An arginine on a helix of the target, a class I adenylate-forming enzyme family protein from Actinomycetes, reaches toward the heavy chain of an antibody Fv. The structures here are modelled, and every effect on binding is computed from them rather than measured.

Target sequence: TKDADGYYTIVDRKKDLIIRGGYNVYPREVEEILYQHPAVAEAAVIGIQHAELGEEVGAAVALKPGAEVDPEELKNFVRDRLAAYKYPRSVWLVDALPKGPTGKILRRKVERSE

Starting binder: VH: QVQLVQSGAEVKKPGSSVKVSCKASGYTLTYASIHWVRQAPGQGLEWMGWILLYTGATQYNEKFKGRVTITADKSTSTAYMELSSLRSEDTAVYYCARVENQRAYWGQGTTVTVSS VL: DIQMTQSPSSLSASVGDRVTITCKASQNIMEFLAWYQQKPGKAPKSLISSADTLHSGVPSRFSGSGSGTDFTLTISSLQPEDFATYFCQQDFSLPRTFGQGTKVEIK

Folding the sequences together gives this model.
């Protein structure tokens, strides 16, 4: 569509598939496992540009108030509960995830922080 | 150390069900997951699925679709595996295991014998 | 499902021998392979994850190698307590699957 709203919606759609070295990783699947961790409040799984793989799996995670967890624990939590190639190789903790006017997490605005 | 103690051996007839318990004693983490694995006599190991004790979230091996139900009682730190429509091929030792950082810590095993 | 095939199915060895067990996957599983030890009447015990990462408390005579489809467990100098059945297991893809086992017996 030429109208900014319709076209912008298509262009701004968050990516719902990460291709890691030819293997499909669905951000929702990884996010669902992360949400099972009792310390996790919010999670957004994204693809990170990678020279060899094309994409690598990363995750931005906001913890529940007062919770403390090592990002490595979150990586292992996913690895032990899914097909291992799907686990995020980068996990970073954030205060809050970026959200749109409706309050929904905007995965496309998530930026890696190490 | 967390110890996993399983219920005792069972002898069952074809077509019936069996429910095996796995109690985590000692320190129990809120994110503890319990995997179920079985081993037929003289055979290798077969992964059945896992459960998170606290949330009740599960994932199953599709091979057992419709026949296996894994549940948990977080107040007693106990996981359960129920296998229905038993066949002689289900004769095996059933193990529960806590998996953490790719390392598994196993219960003692529960022998289930299915015979007519 | 990914088939895991071990070789040999059994072997006889003496204390002090170097023992090599192989595991072949039916497709590329990268490094996502674990090794377990199981003694008669006992539950399995984790030895190695990620093909070559030895778990703490496991004797250094155990080592793992390989990636892709071909993997090896090596016991550099067999000890009396090493007589057991050894299993490989892949966690690359669900369902997790195991090899059929390799029984190591005393000669």

That arginine is R81. Target residues carry no prefix, while H: and L: mark the binder's heavy and light chains, each numbered sequentially. Every mutant is made from the incumbent, the best design so far, and compared with it.

Q: L:F32, in CDR-L1, packs against R79, A84, Y85 and Y87. Which is predicted to bind more tightly, L:F32Y or the incumbent?

A: Neither; they look equivalent, so the incumbent stays. Tyrosine gains a hydrogen bond to R89 but loses Y85, perhaps an even trade.

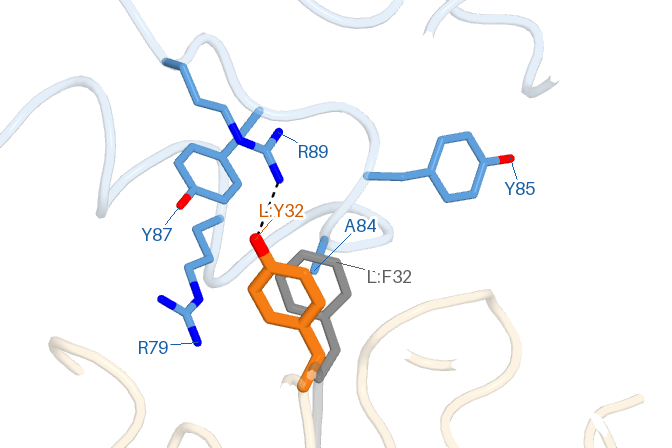
L:F32Y beside R79, A84, Y85, Y87 and R89, with the old side chain gray, the new one orange and target residues blue. Each close-up shows one of several predicted models, with close polar atoms joined by dashes; the text follows the consensus of the predictions, so the two can differ.

Q: L:M30, also in CDR-L1, rests against Y23. Does L:M30E cost any predicted binding?

A: No, it gains, and becomes the incumbent. Glutamate forms a salt bridge with R20, and L:Q27 now hydrogen-bonds to Y23. These probably outweigh the lost methionine packing and L:F32's lost contact with Y85.

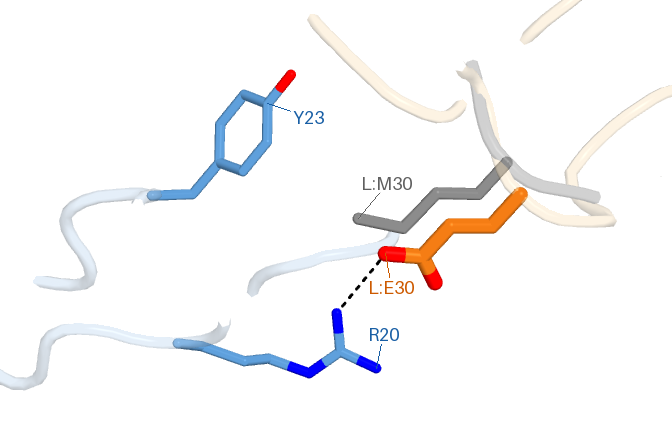
L:M30E with R20 and Y23.

Q: H:A32, in CDR-H1, only grazes R81. Can H:A32Y out-bind the incumbent in the model?

A: No, it ties and is set aside. The ring hardly reaches R81 either, and H:Y32 adds no useful surface, while L:R96 loses its bond to the L82 backbone.

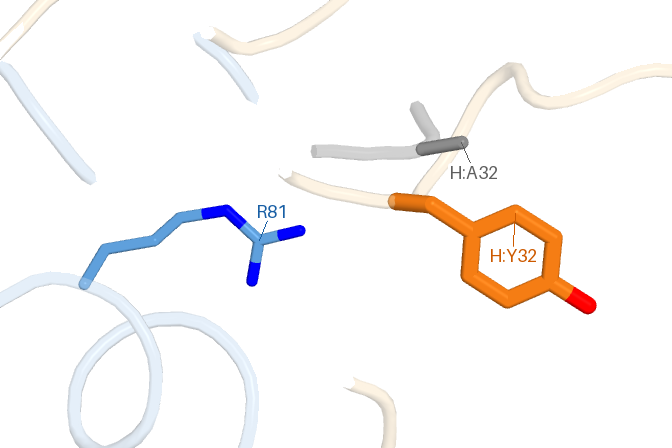
H:A32Y near R81.

Q: H:L52, in CDR-H2, packs against Q36, F77 and R81; L:N28 skims Y23; L:L94 leans on A83. Were the binder to carry H:L52S, L:N28S and L:L94V, how would it fare?

A: Likely far worse than the incumbent. All three replacements make only glancing contact, and H:W50 loses its I33 packing and its bond to the R81 backbone. Losing leucine's hydrophobic bulk at H:52 is a plausible cause, but no change is isolated.

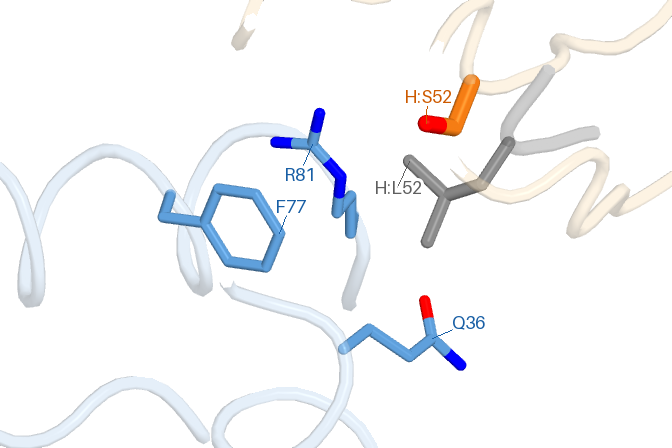
H:L52S with Q36, F77 and R81.

Q: H:E100, in CDR-H3, brushes D80. What happens to binding with H:E100T?

A: It likely stays put, and the incumbent remains. Removing an acid near another acid might seem helpful, but threonine is just as marginal a contact.

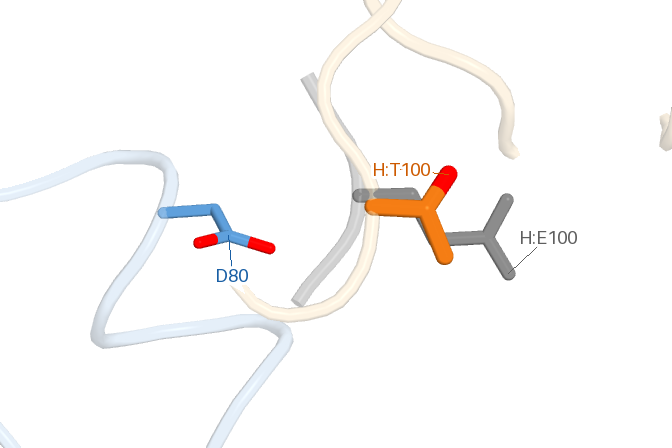
H:E100T near D80.

Q: H:L52 sits against Q36, F77 and R81. If you tried H:L52W, what would you anticipate?

A: A predicted decline. Tryptophan packs on I33 and Q36 instead, H:S33 and H:W50 lose their hydrogen bonds to R81, and H:W50 leaves I33. The large ring seems to shift the fit, and new contacts from L:E30 to R89 and L:S93 to Y85 do not compensate.

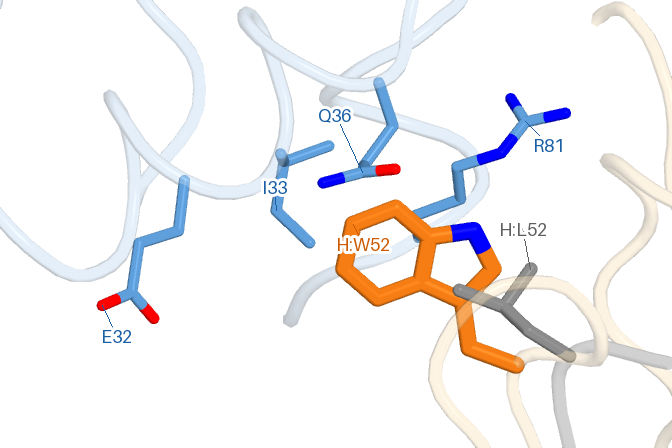
H:L52W with E32, I33, Q36 and R81, the old binder laid onto the new pose.

Q: L:S50, in CDR-L2, hydrogen-bonds to R79. Which is expected to bind more tightly, L:S50W or the incumbent?

A: The incumbent, by a wide margin. Tryptophan packs on R79 without the hydrogen bond. L:F32 loses R79, H:Q102 loses N76 and H:L52 loses R81, suggesting that the bulk disturbs both chains.

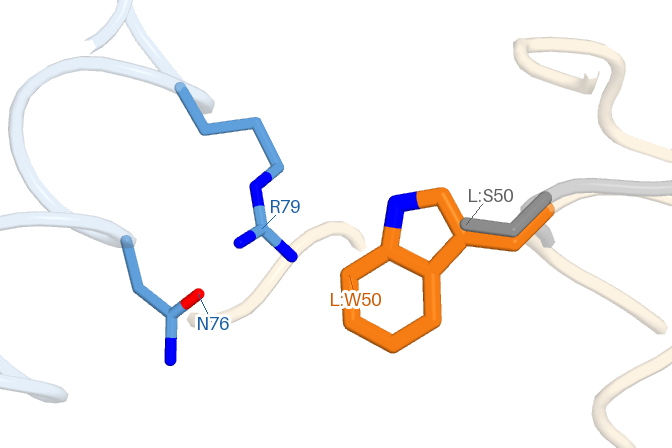
L:S50W with N76 and R79.

Q: H:Y31, in CDR-H1, packs against P38 and F77, and its backbone bonds to R81. Does H:Y31Q cost any predicted binding?

A: No, binding holds, though the incumbent stays. Glutamine keeps those contacts and adds a hydrogen bond to E73, while H:N101 stops packing on N76. The ring appears dispensable.

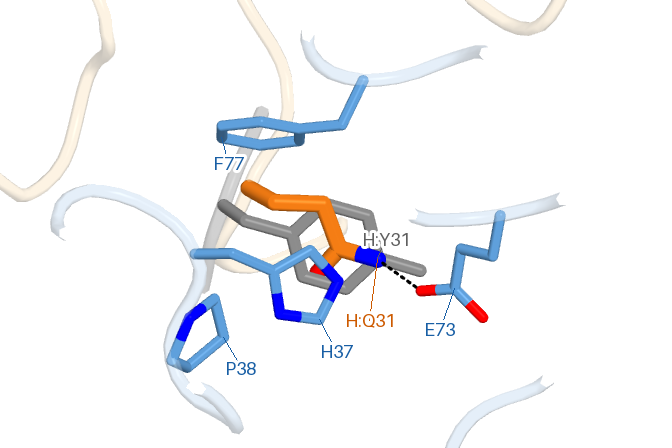
H:Y31Q with H37, P38, E73 and F77.

Q: L:S50 offers its hydroxyl to R79. Can L:S50Y out-bind the incumbent in the model?

A: No, it falls short. Tyrosine scarcely meets R79, its hydroxyl presumably held too far out. Both aromatic replacements lose the bond that little serine makes.

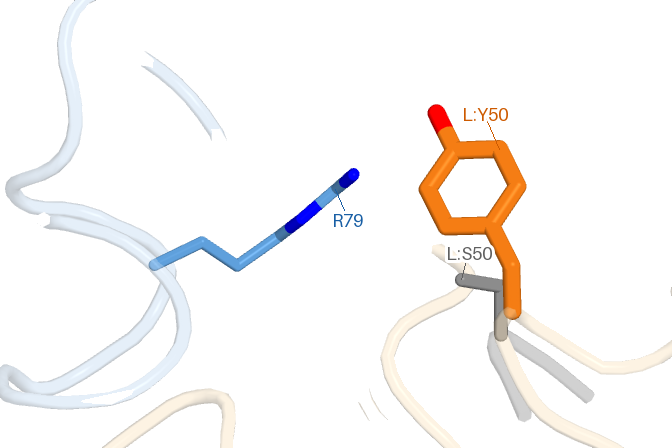
L:S50Y near R79.

Q: H:Q102, in CDR-H3, hydrogen-bonds to N76 and D80, packs on R79 and also bonds to D80 through its backbone. Were the binder to carry H:Q102Y, how would it fare?

A: Likely worse than the incumbent. Tyrosine still engages N76 and R79 and keeps the backbone bond, but the side-chain bond to D80 goes, which may explain the drop. H:S33 also loses R81, and H:N101 its N76 packing.

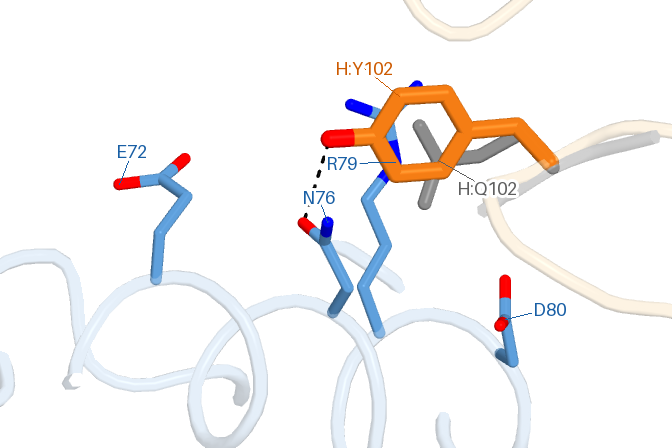
H:Q102Y with E72, N76, R79 and D80.

Q: The same glutamine links N76, R79 and D80. What happens to binding with H:Q102D?

A: It likely goes down sharply. The model cannot place this mutant reliably, so its contacts are unknown. Plausibly, aspartate replaces a hydrogen-bond donor with a charge that repels D80.

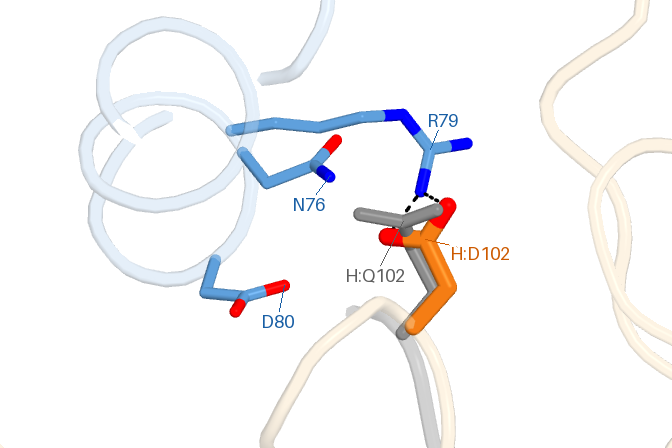
H:Q102D with N76, R79 and D80.

Q: H:V99, in CDR-H3, packs against D80. If you tried H:V99T, what would you anticipate?

A: A predicted improvement, giving a new incumbent. Threonine keeps the packing, and its polarity may better suit an acidic neighbour. H:S33 switches from R81 to the D80 backbone, H:Y54 reaches Q36, and H:W50 trades I33 and its bond to the R81 backbone for L82, so the gain may be indirect.

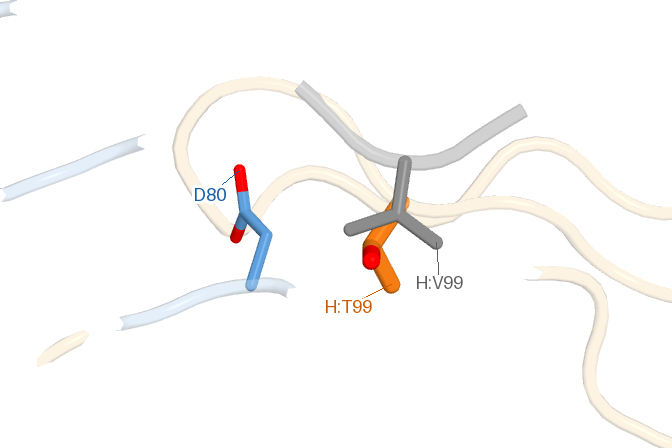
H:V99T beside D80.

Q: L:S93, in CDR-L3, now lies against Y85. Which is predicted to bind more tightly, L:S93G or the incumbent?

A: The incumbent. Glycine loses Y85 and merely grazes A83. It may also loosen a loop whose backbone pairs with A84.

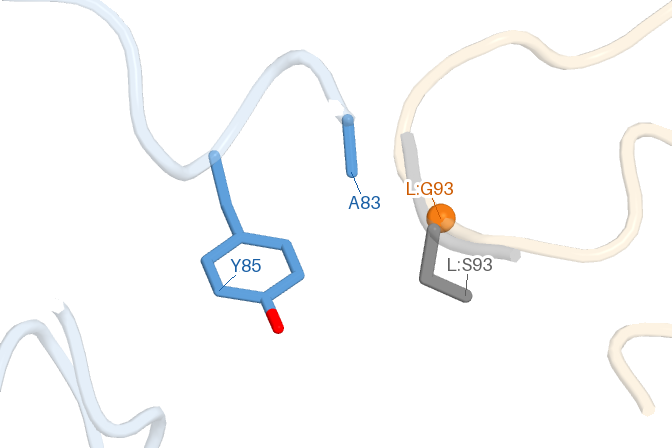
L:S93G with A83 and Y85.

Q: H:Y31 now touches Q36, P38, F77 and R81; H:Q102 holds R79 and D80; L:F32 meets R79, A84 and Y87. Do H:Y31F, H:Q102L and L:F32Y together cost any predicted binding?

A: Yes, binding is lost. H:F31 gives up Q36 and F77, while L:Y32 adds hydrogen bonds to Y87 and R89. H:L102 packs on N76 and R79 but loses both bonds to D80. Given the earlier mutants, it is the likeliest culprit, though not tested alone.

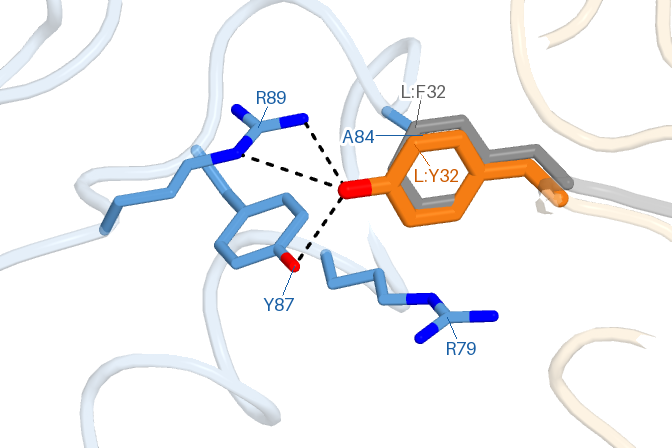
L:F32Y with R79, A84, Y87 and R89.

Q: H:S33, in CDR-H1, bonds to the D80 backbone; L:D52 has no lasting target contact; L:L94 now only skims A83. Can H:S33T, L:D52S and L:L94D together out-bind the incumbent in the model?

A: Yes, they can, and all are carried forward. H:T33 bonds to the R81 backbone and H:L52 gains I33, while H:Y31 loses P38 and H:W50 loses R81 and L82. L:S52 and L:D94 make little or no contact. These shifts do not clearly explain the gain, and no single change can be credited.

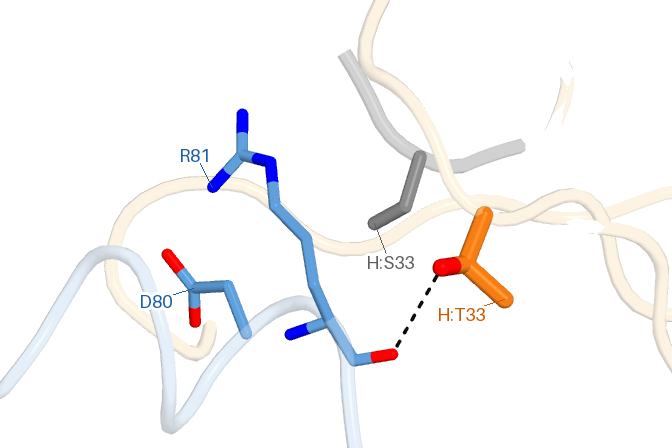
H:S33T with D80 and R81.

Q: L:I29, in CDR-L1, makes no consistent target contact. Were the binder to carry L:I29V, how would it fare?

A: Likely on par with the incumbent, which stays. Valine is also out of contact, so the missing carbon probably matters little.

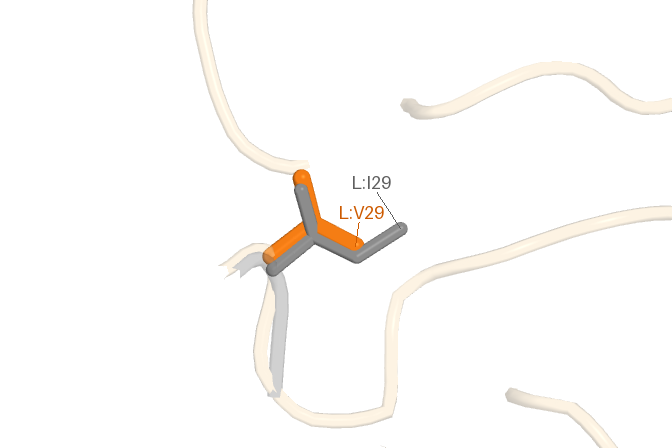
L:I29V, with no target residue close enough to draw.

Q: L:L33, in the same loop, also lacks a steady target contact. What happens to binding with L:L33V?

A: It likely stays put, and the change is not kept. The smaller hydrophobic side chain likewise stays clear of the target.

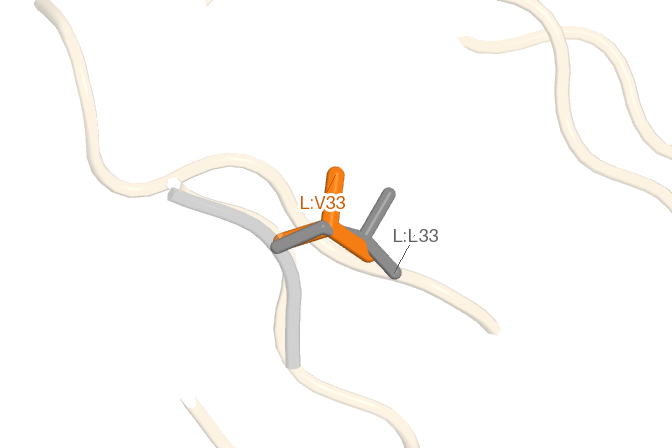
L:L33V, with no target residue near enough to show.

The best design carries L:M30E, H:V99T, H:S33T, L:D52S and L:L94D. It is predicted to bind far better than the start, with a confidently modelled interface.

Final binder: VH: QVQLVQSGAEVKKPGSSVKVSCKASGYTLTYATIHWVRQAPGQGLEWMGWILLYTGATQYNEKFKGRVTITADKSTSTAYMELSSLRSEDTAVYYCARTENQRAYWGQGTTVTVSS VL: DIQMTQSPSSLSASVGDRVTITCKASQNIEEFLAWYQQKPGKAPKSLISSASTLHSGVPSRFSGSGSGTDFTLTISSLQPEDFATYFCQQDFSDPRTFGQGTKVEIK

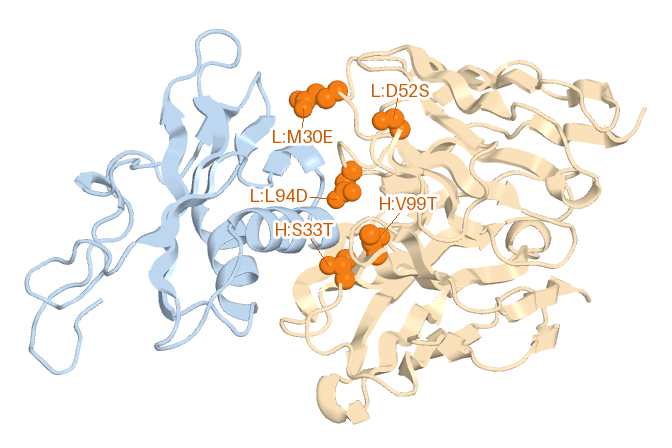
The final complex, target pale blue and binder pale orange, with side chains that differ from the start as orange spheres.

The predictions favor small or slender polar side chains against the helical stretch R79, D80 and R81: serine at L:50 bonding to R79, glutamine at H:102 bonding to D80, and threonine at H:99. H:T33 and the H:31 backbone hold R81. At the basic patch, they favor glutamate at L:30, which ends up paired with both R20 and R89.

Packing comes from a medium-sized leucine at H:52, an aromatic ring at L:32, L:F92 against Y23 and Y85, and L:S93 against Y85. The backbones of L:D91 and L:F92 pair with A84, although neither position was varied. H:31, H:32, H:100, L:29 and L:33 tolerate the single changes tried without predicted gain. The predictions argue against bulky rings at L:50 and H:52, glycine at L:93, and giving up the amide at H:102, especially for an acid beside D80.